The surface of Redoxin that this nanobody covers is made of a helical stretch, a neighbouring β-strand and the loops around them. Hydrophobic and aromatic side chains mix there with polar and charged ones, and the strand offers backbone groups for hydrogen bonding.

The target sequence is: MSNKQKIILWSKNGCSYCQDIQSYFNEQHITYSTIDVTEHDHYRNILEEKYGVRYVPVVEISRDTHVYQALLNPDIDTLRKALS

The starting nanobody is: EVQLVESGGGVVQPGGSLRLSCAASGFTISDYAMYWYRQAAGIERELIAAIFSYGGTFYVDSVKGRFTISRDNSENTMYLQMNSLRAEDTGLYYCARWTIRRTVNWLRVGGTVSWGQGTLVTVSS

Predicted complex (target, then binder):
């Protein structure tokens, strides 16, 4: 049975770090969803409540519906290690 | 043991109202941020509203102005009042508790999510 891993990228337009992560995911054929805060700035209130930050990128990773981790402004090397 | 039990779902006409309940046991609801998610057929669960431990609230744009989240700490229960319901509001509604543990190193946060079993809301034209 394949893993139900879910990856959510919090991003905005014009964010080069966000684009680097998207390119990495695409190159590695990693399925992910995006939460775009560009025209939904109040969505940053969730990041602030959960993680104490209002910036992007933030990557949330869960392997099932009950356990997750979040990486705050990760570089690609950090992200690769978290996903391995 | 942590349990969340949703109730209050049903069939309603467009423009109608429903009030959902999320009864919590095994923890004190006011100590945590509590969330409502919904899941339509063929779509992943999506966050729609939150109530924070200090009492502040959050809504996604699609429900803002129509839905109101609240809690009754003496009943250890969270509510979602849904007004002006639309066909696109149809789905399974889940309450959730997110528990986080921040780490200082590498800006990694880990945690768990506790979910209820969901309550079905059907908005039929």
């Amino acid at each position: 049975m394949s893993n139900k891993q879910k990856i959510i990228l919090w991003s905005k337009n014009g964010c080069s770090y966000c684009q680097d992560i998207q390119s990495y995911f695409n190159e590695q054929h990693i399925t992910y969803s995006t939460i775009d805060v560009t025209e939904h700035d109040h969505y940053r209130n969730i990041l602030e409540e959960k993680y104490g930050v209002r910036y992007v990128p933030v990557v949330e990773i869960s392997r099932d519906t009950h356990v997750y981790q979040a990486l705050l402004n990760p570089d690609i090397d950090t992200l690769r290690k978290a996903l391995s | 043991e942590v349990q969340l039990v949703e109730s209050g779902g049903g069939v309603v006409q467009p423009g109608g109202s429903l009030r959902l309940s999320c009864a919590a046991s095994g923890f004190t609801i006011s100590d945590y941020a509590m969330y409502w998610y919904r899941q339509a057929a063929g779509i992943e669960r999506e966050l729609i509203a939150a109530i924070f431990s200090y009492g502040g609230t959050f809504y996604v744009d699609s429900v803002k102005g129509r839905f109101t989240i609240s809690r009754d700490n003496s009943e250890n229960t969270m509510y979602l009042q849904m007004n002006s319901l639309r066909a696109e509001d149809t789905g399974l509604y889940y309450c959730a508790r997110w528990t986080i543990r921040r780490t200082v190193n590498w800006l990694r946060v880990g945690g768990t999510v506790s979910w209820g079993q969901g309550t079905l809301v059907t908005v039929s034209s």

All structures and changes in binding described here are computed, not measured. Residues are numbered sequentially along each chain, without an antibody scheme. At the start, the binder's CDR2 lies against target residues H42, Y43, I46 and E49, while CDR3 runs alongside the target from H66 to L72. Each design is made from, and compared with, the best one so far, called the parent sequence.

G111A adds a methyl group to a CDR3 glycine whose backbone pairs with that of target Y68. Placed in the parent sequence, it shifts predicted binding favorably and is kept. The pairing persists, and far away binder D61 gains a backbone hydrogen bond to target Y43. Alanine makes no new contact itself, so it may help by limiting the flexibility of this segment.

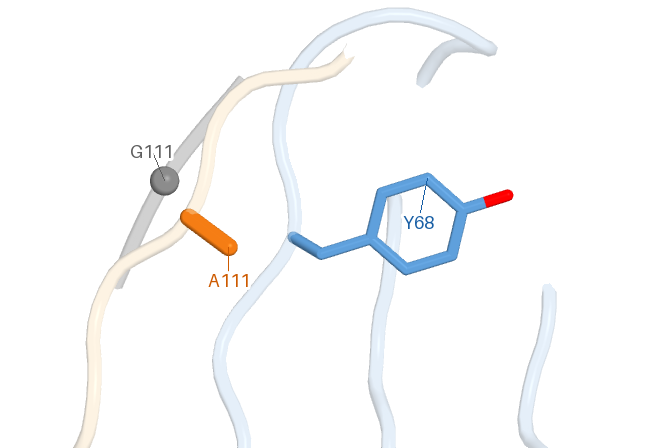
G111A beside target Y68, with the old side chain in gray, the new one in orange and target residues in blue. Throughout, dashed lines are the polar contacts of just the one model drawn; the description keeps to bonds found in a majority of the models.

R108Y puts an aromatic ring in place of a CDR3 arginine that rests against target L71. With this replacement, the binder is predicted to underperform the parent sequence, and arginine stays. The tyrosine touches both Q69 and L71 of the target, so the contacts do not explain the loss, though a rigid ring may be harder to accommodate here.

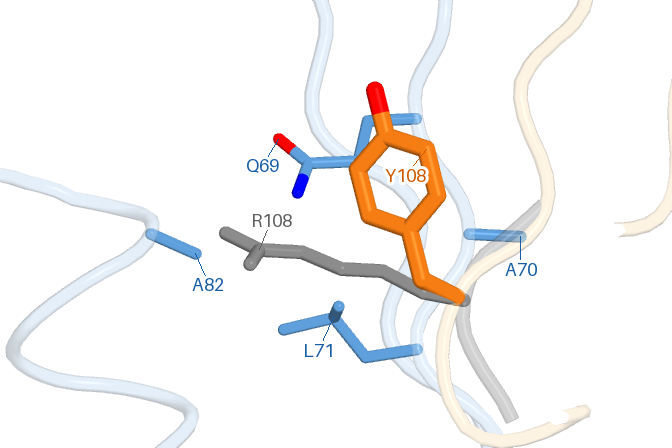
R108Y with target Q69, A70, L71 and A82.

R108I offers target L71 a branched hydrocarbon instead of that same arginine. The computed affinity about equals that of the parent sequence, which is retained. Isoleucine contacts target Q69 and L71, and binder L107 settles against target L72, while binder D61 loses its bond to target Y43. The positive charge appears dispensable.

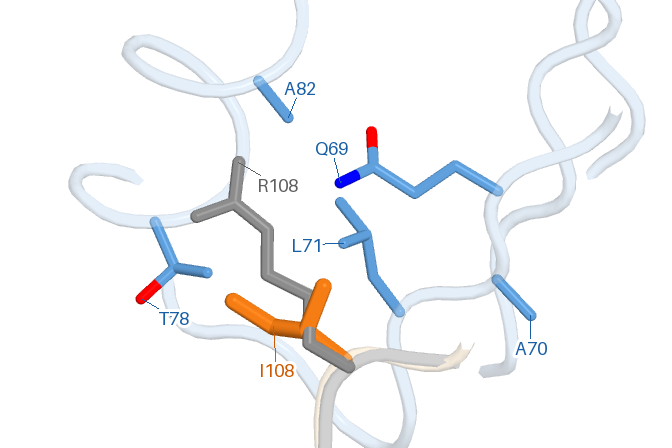
R108I with target Q69, A70, L71, T78 and A82.

L107F changes the adjacent CDR3 leucine, whose backbone is hydrogen-bonded to that of target L72. Predicted affinity rises, and the design becomes the parent sequence. Phenylalanine preserves the pairing and also reaches target T78, so the gain plausibly comes from the extra surface that the ring covers.

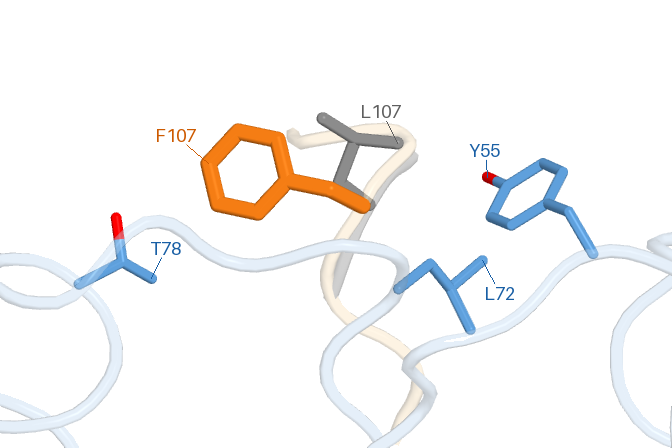
L107F with target Y55, L72 and T78.

F107I exchanges that ring, which lies against target T78, for a shorter, β-branched side chain. The variant is modelled to engage the target less strongly than the parent sequence and is set aside. The backbone bond to target L72 survives, but the T78 contact goes, as does one between framework E44 and target K6. Hydrophobicity alone does not seem to substitute for the ring's reach.

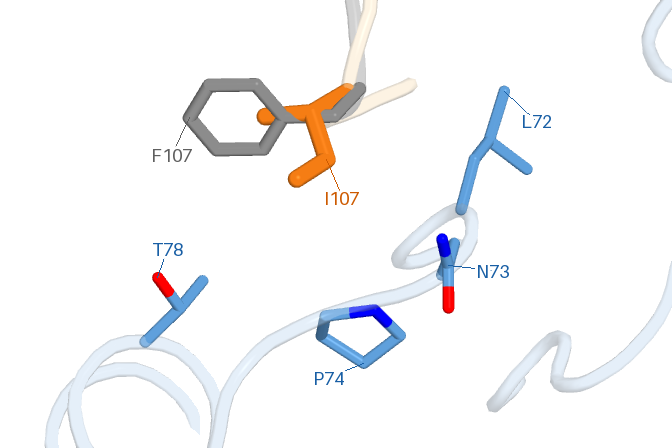
F107I with target L72, N73, P74 and T78.

R102Y replaces a CDR3 arginine that lies along target Y51 and hydrogen-bonds to its backbone. In the prediction it seems to diminish affinity greatly, so arginine remains. The tyrosine finds no stable partner on the target. Arginine's long, flexible chain can deliver a donor to a backbone carbonyl, a geometry that a stiff phenol probably cannot reproduce.

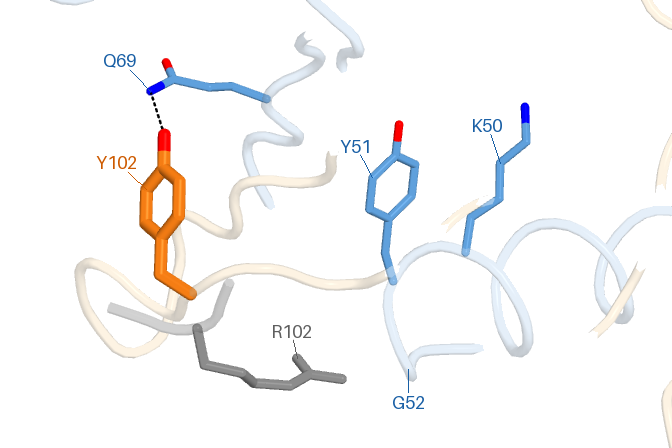
R102Y with target K50, Y51, G52 and Q69.

R108S shortens an arginine that, in the current parent sequence, hydrogen-bonds to target Q69 as well as touching L71. The replacement leaves predicted binding about where it was and is not adopted. Serine keeps a bond to target Q69 and gives up L71, which suggests that covering this leucine contributes little.

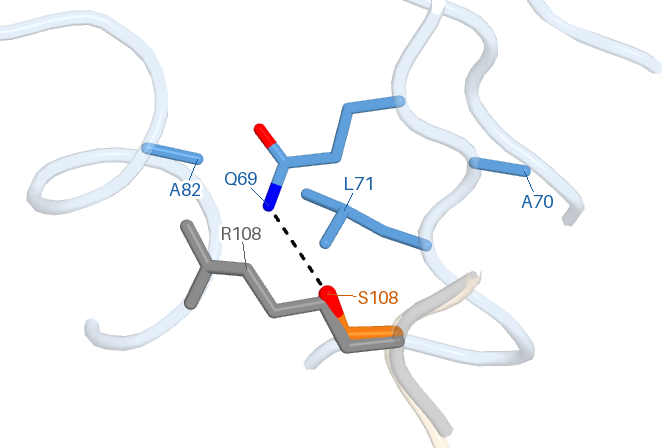
R108S with target Q69, A70, L71 and A82.

F58H alters a CDR2 phenylalanine nestled among target H42, Y43 and I46. With histidine in place, the binder is expected to fall far short of the parent sequence, and phenylalanine stays. Histidine touches the same residues, but neighbouring binder Y59 loses its backbone hydrogen bond to target H42. The smaller, more polar ring probably costs more to desolvate and fits this largely nonpolar patch less snugly.

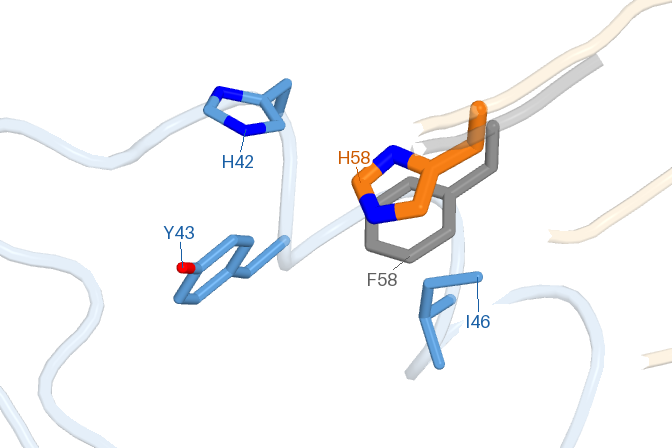
F58H with target H42, Y43 and I46.

V113T swaps a methyl for a hydroxyl on a CDR3 valine that leans on target Y68 and pairs with the backbone of target H66. Its predicted affinity trails that of the parent sequence by a wide margin, and it is dropped. Threonine adds hydrogen bonding to target H66 but leaves Y68, and binder W115 loses its hold on target H66. New contacts from binder W98 and F107 apparently cannot make up for the lost nonpolar packing.

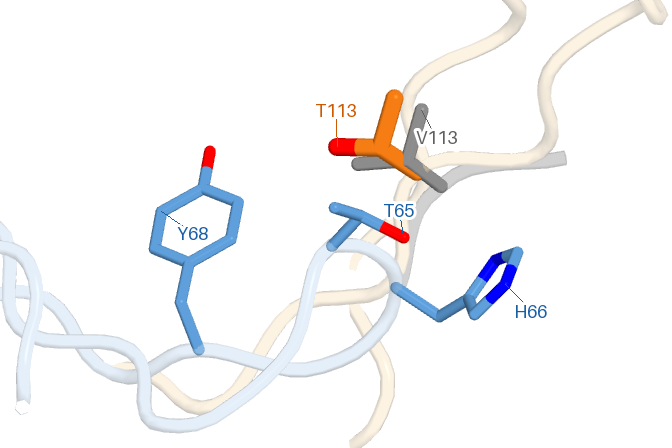
V113T with target T65, H66 and Y68.

V113Q gives the same valine, beside target H66 and Y68, a longer side chain ending in an amide. Computed affinity falls steeply, and valine is retained. Glutamine likewise adds hydrogen bonding to target H66 while losing Y68, and binder W115 again comes off target H66. Although binder A111 now touches target Y68, both polar replacements point to a need for hydrocarbon at position 113.

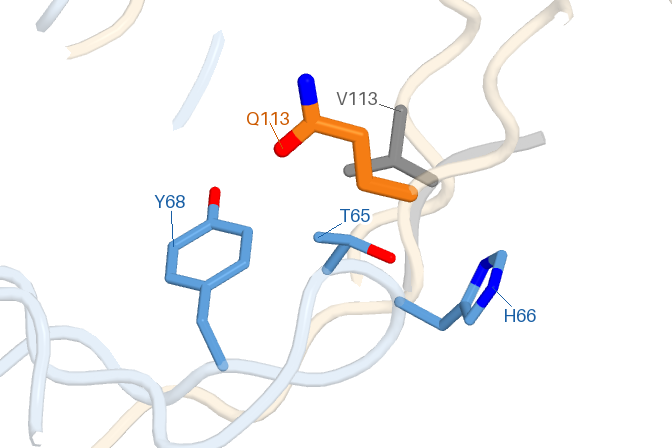
V113Q with target T65, H66 and Y68.

F52V trims a CDR2 ring that spans I46 and E49 on the target helix. This variant is predicted to engage the target far less strongly than the parent sequence and is discarded. It cannot be placed reliably on the target, so its contacts are unknown. Valine is presumably too short to cover the same stretch of helix.

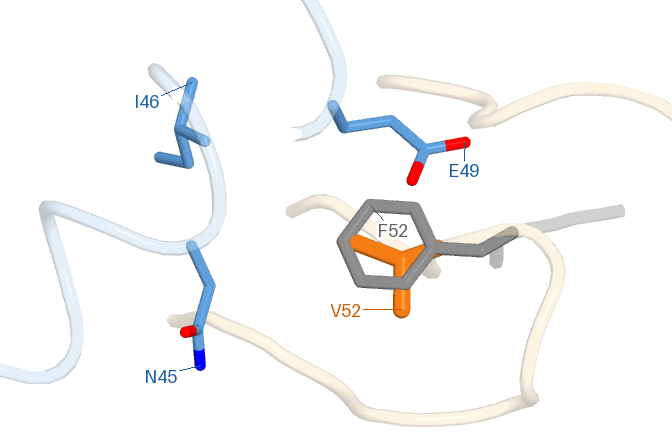
F52V with target N45, I46 and E49.

W98I replaces the bulky tryptophan at the base of CDR3, which contacts target K50 and Y68. It seems to enhance affinity in the model and is carried forward. Isoleucine keeps target Y68 and releases K50, while binder A111 now meets target Y68 and binder V113 meets target H66. A smaller hydrophobic side chain may let CDR3 sit closer to the strand.

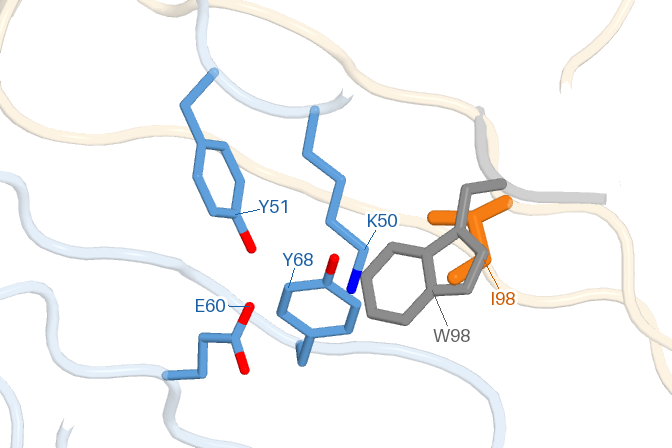
W98I with target K50, Y51, E60 and Y68.

I98D puts a carboxylate where that isoleucine touches target Y68. In the parent sequence it shifts predicted binding very unfavorably, so isoleucine stays. No dependable binding mode emerges. Although target K50 is nearby, burying a charge against a tyrosine ring probably costs more than any attraction to the lysine repays.

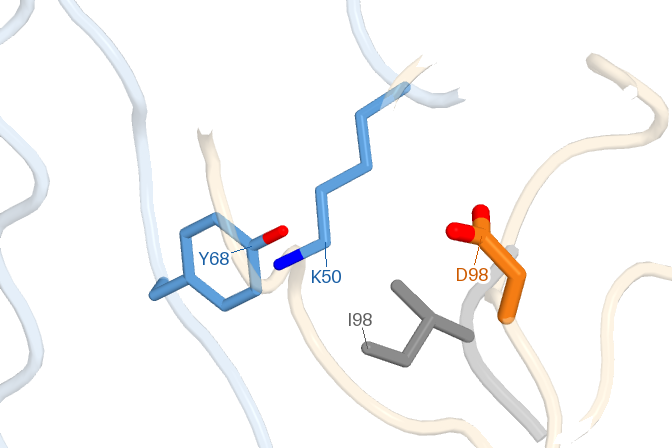
I98D laid onto the parent's pose, with target K50 and Y68.

Y35V removes a CDR1 ring that lies against target K50. With valine there, the binder is predicted to underperform the parent sequence severely, and tyrosine is kept. The modelled complex is too uncertain to read. An aromatic face suits the methylene chain of a lysine, and valine likely leaves a gap beside it.

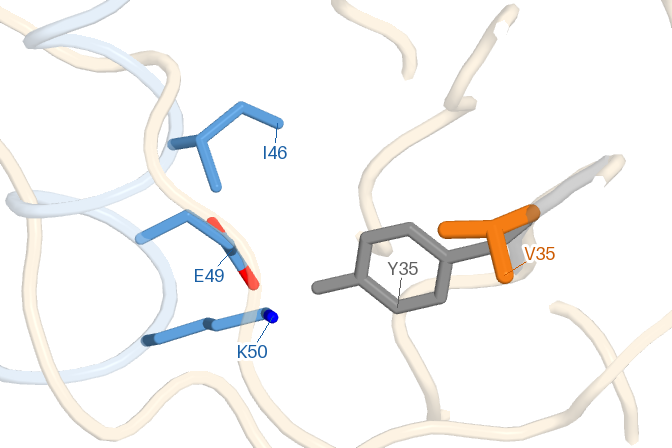
Y35V laid onto the parent's pose, with target I46, E49 and K50.

A33K/F58N/W106R/V113L changes all three CDRs at once. Binder A33 touches target E49, binder F58 sits among target H42, Y43 and I46, binder W106 grazes target Y55 and L72, and binder V113 lies against target H66 and Y68. The predicted affinity lags far behind that of the parent sequence, and none of these replacements is kept. There is no trustworthy pose to inspect. Positions 58 and 113 have already proved sensitive, but the loss cannot be assigned to any one change.

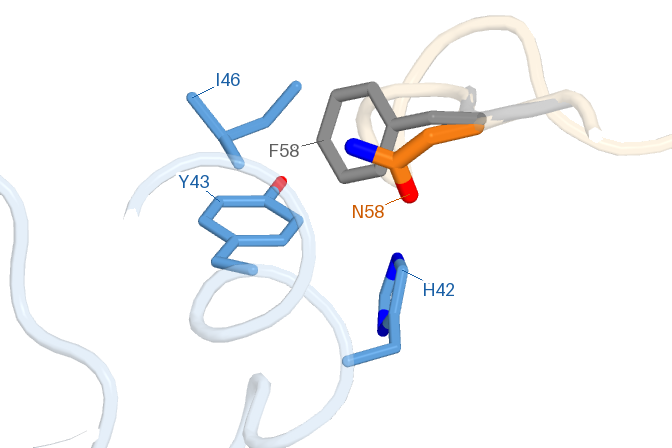
F58N from the combined variant, laid onto the parent's pose with target H42, Y43 and I46.

G110A modifies a CDR3 glycine that only brushes target Y68 and Q69. Computed affinity holds about steady, and the parent sequence stands. Alanine remains at the margin of both residues, and binder V109 loses its contact with target L72. A methyl group seems to fit here without reaching anything useful.

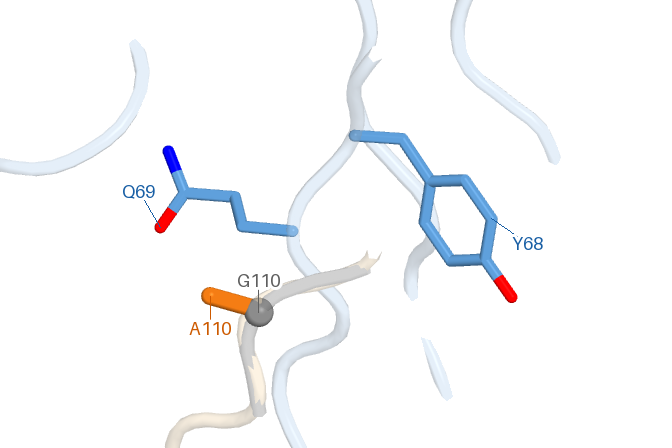
G110A with target Y68 and Q69.

R108V places a small β-branched residue where arginine rests on target L71. The variant is expected to engage the target about as strongly as the parent sequence, so arginine carries on. Valine contacts target Q69 and L71, and binder F107 gains contact with target L72. As with isoleucine and serine, the position appears tolerant of quite different chemistry.

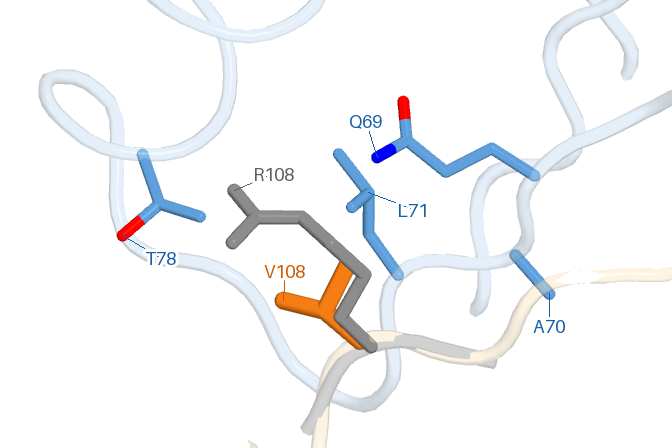
R108V with target Q69, A70, L71 and T78.

G110I builds a larger, branched side chain onto the glycine that skims target Y68 and Q69. It appears to enhance predicted affinity and joins the parent sequence. Isoleucine now lies against target Q69, although binder I100, R102 and V109 lose packing against target K50, Y51 and L72, respectively. It reaches further than alanine and favors an extended backbone, either of which could explain the difference.

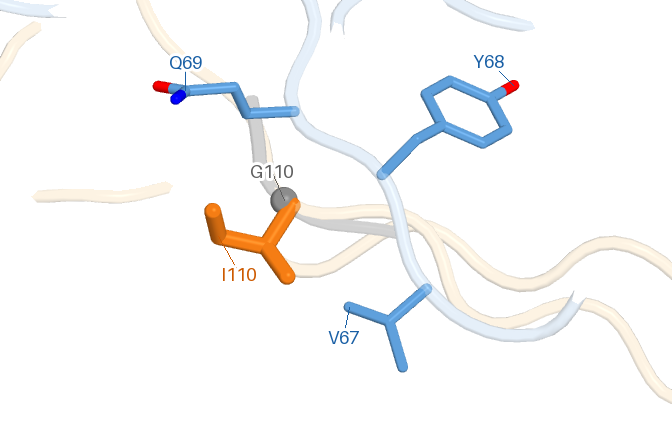
G110I with target V67, Y68 and Q69.

S53R/Y54R/I100T/F107N changes CDR2 and CDR3 together. Binder S53 has no lasting target contact, binder Y54 grazes target E49, binder I100 brushes target K50 and Y51, and binder F107 touches target T78 while pairing with L72. Together the replacements shift predicted binding favorably, and all are kept. Binder R53 forms a salt bridge with target E49 and bonds to its backbone, while binder T100 bonds to the backbone of target K50 and rests against Y51. Binder R54 finds no steady partner, binder N107 keeps only the backbone pairing, and binder V109 regains target L72. The new polar contacts may outweigh the lost ring, but no design separates these contributions.

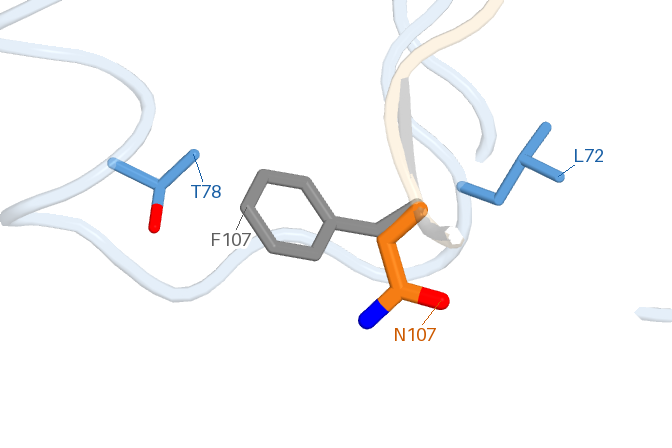
F107N from the combined variant, with target L72 and T78.

That design is the best of the series, with a confidently modelled interface and predicted binding far better than that of the start. It carries S53R/Y54R/W98I/I100T/L107N/G110I/G111A.

Its sequence is: EVQLVESGGGVVQPGGSLRLSCAASGFTISDYAMYWYRQAAGIERELIAAIFRRGGTFYVDSVKGRFTISRDNSENTMYLQMNSLRAEDTGLYYCARITTRRTVNWNRVIATVSWGQGTLVTVSS

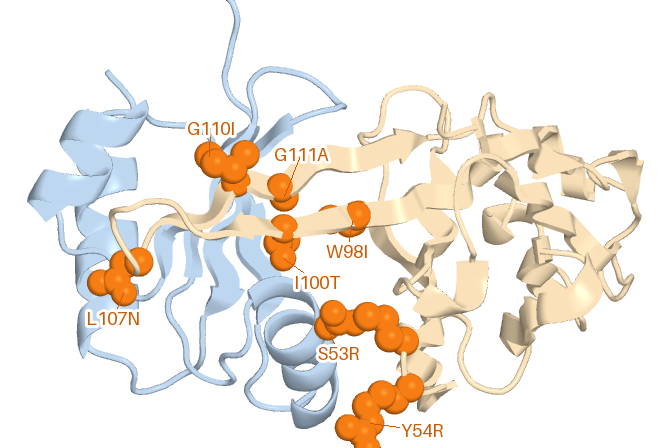
The whole final complex, with the target in pale blue, the binder in pale orange and side chains that differ from the start as orange spheres.

The predictions favor a binder that holds both the strand and the helix of this target. Along the strand, binder positions 107, 109, 111 and 113 pair with the backbone of target L72, A70, Y68 and H66. Compact nonpolar side chains suit the space around target Y68, namely binder I98, A111 and V113, with binder I110 reaching target Q69. At binder position 107, phenylalanine ranks above leucine and isoleucine, though asparagine is accepted in combination. Position 108 takes arginine, isoleucine, serine or valine about equally, and tyrosine less well.

On the helix, the predictions favor aromatic rings at binder positions 35, 52 and 58, covering the target from H42 to K50, and arginine at 102 to reach the backbone of target Y51. Binder R53 and T100 add polar contacts to target E49 and K50, with support only as part of a group. The changes to avoid are shrinking those rings, making 58 or 113 polar, placing an acid at 98, and trading the arginine at 102 for tyrosine.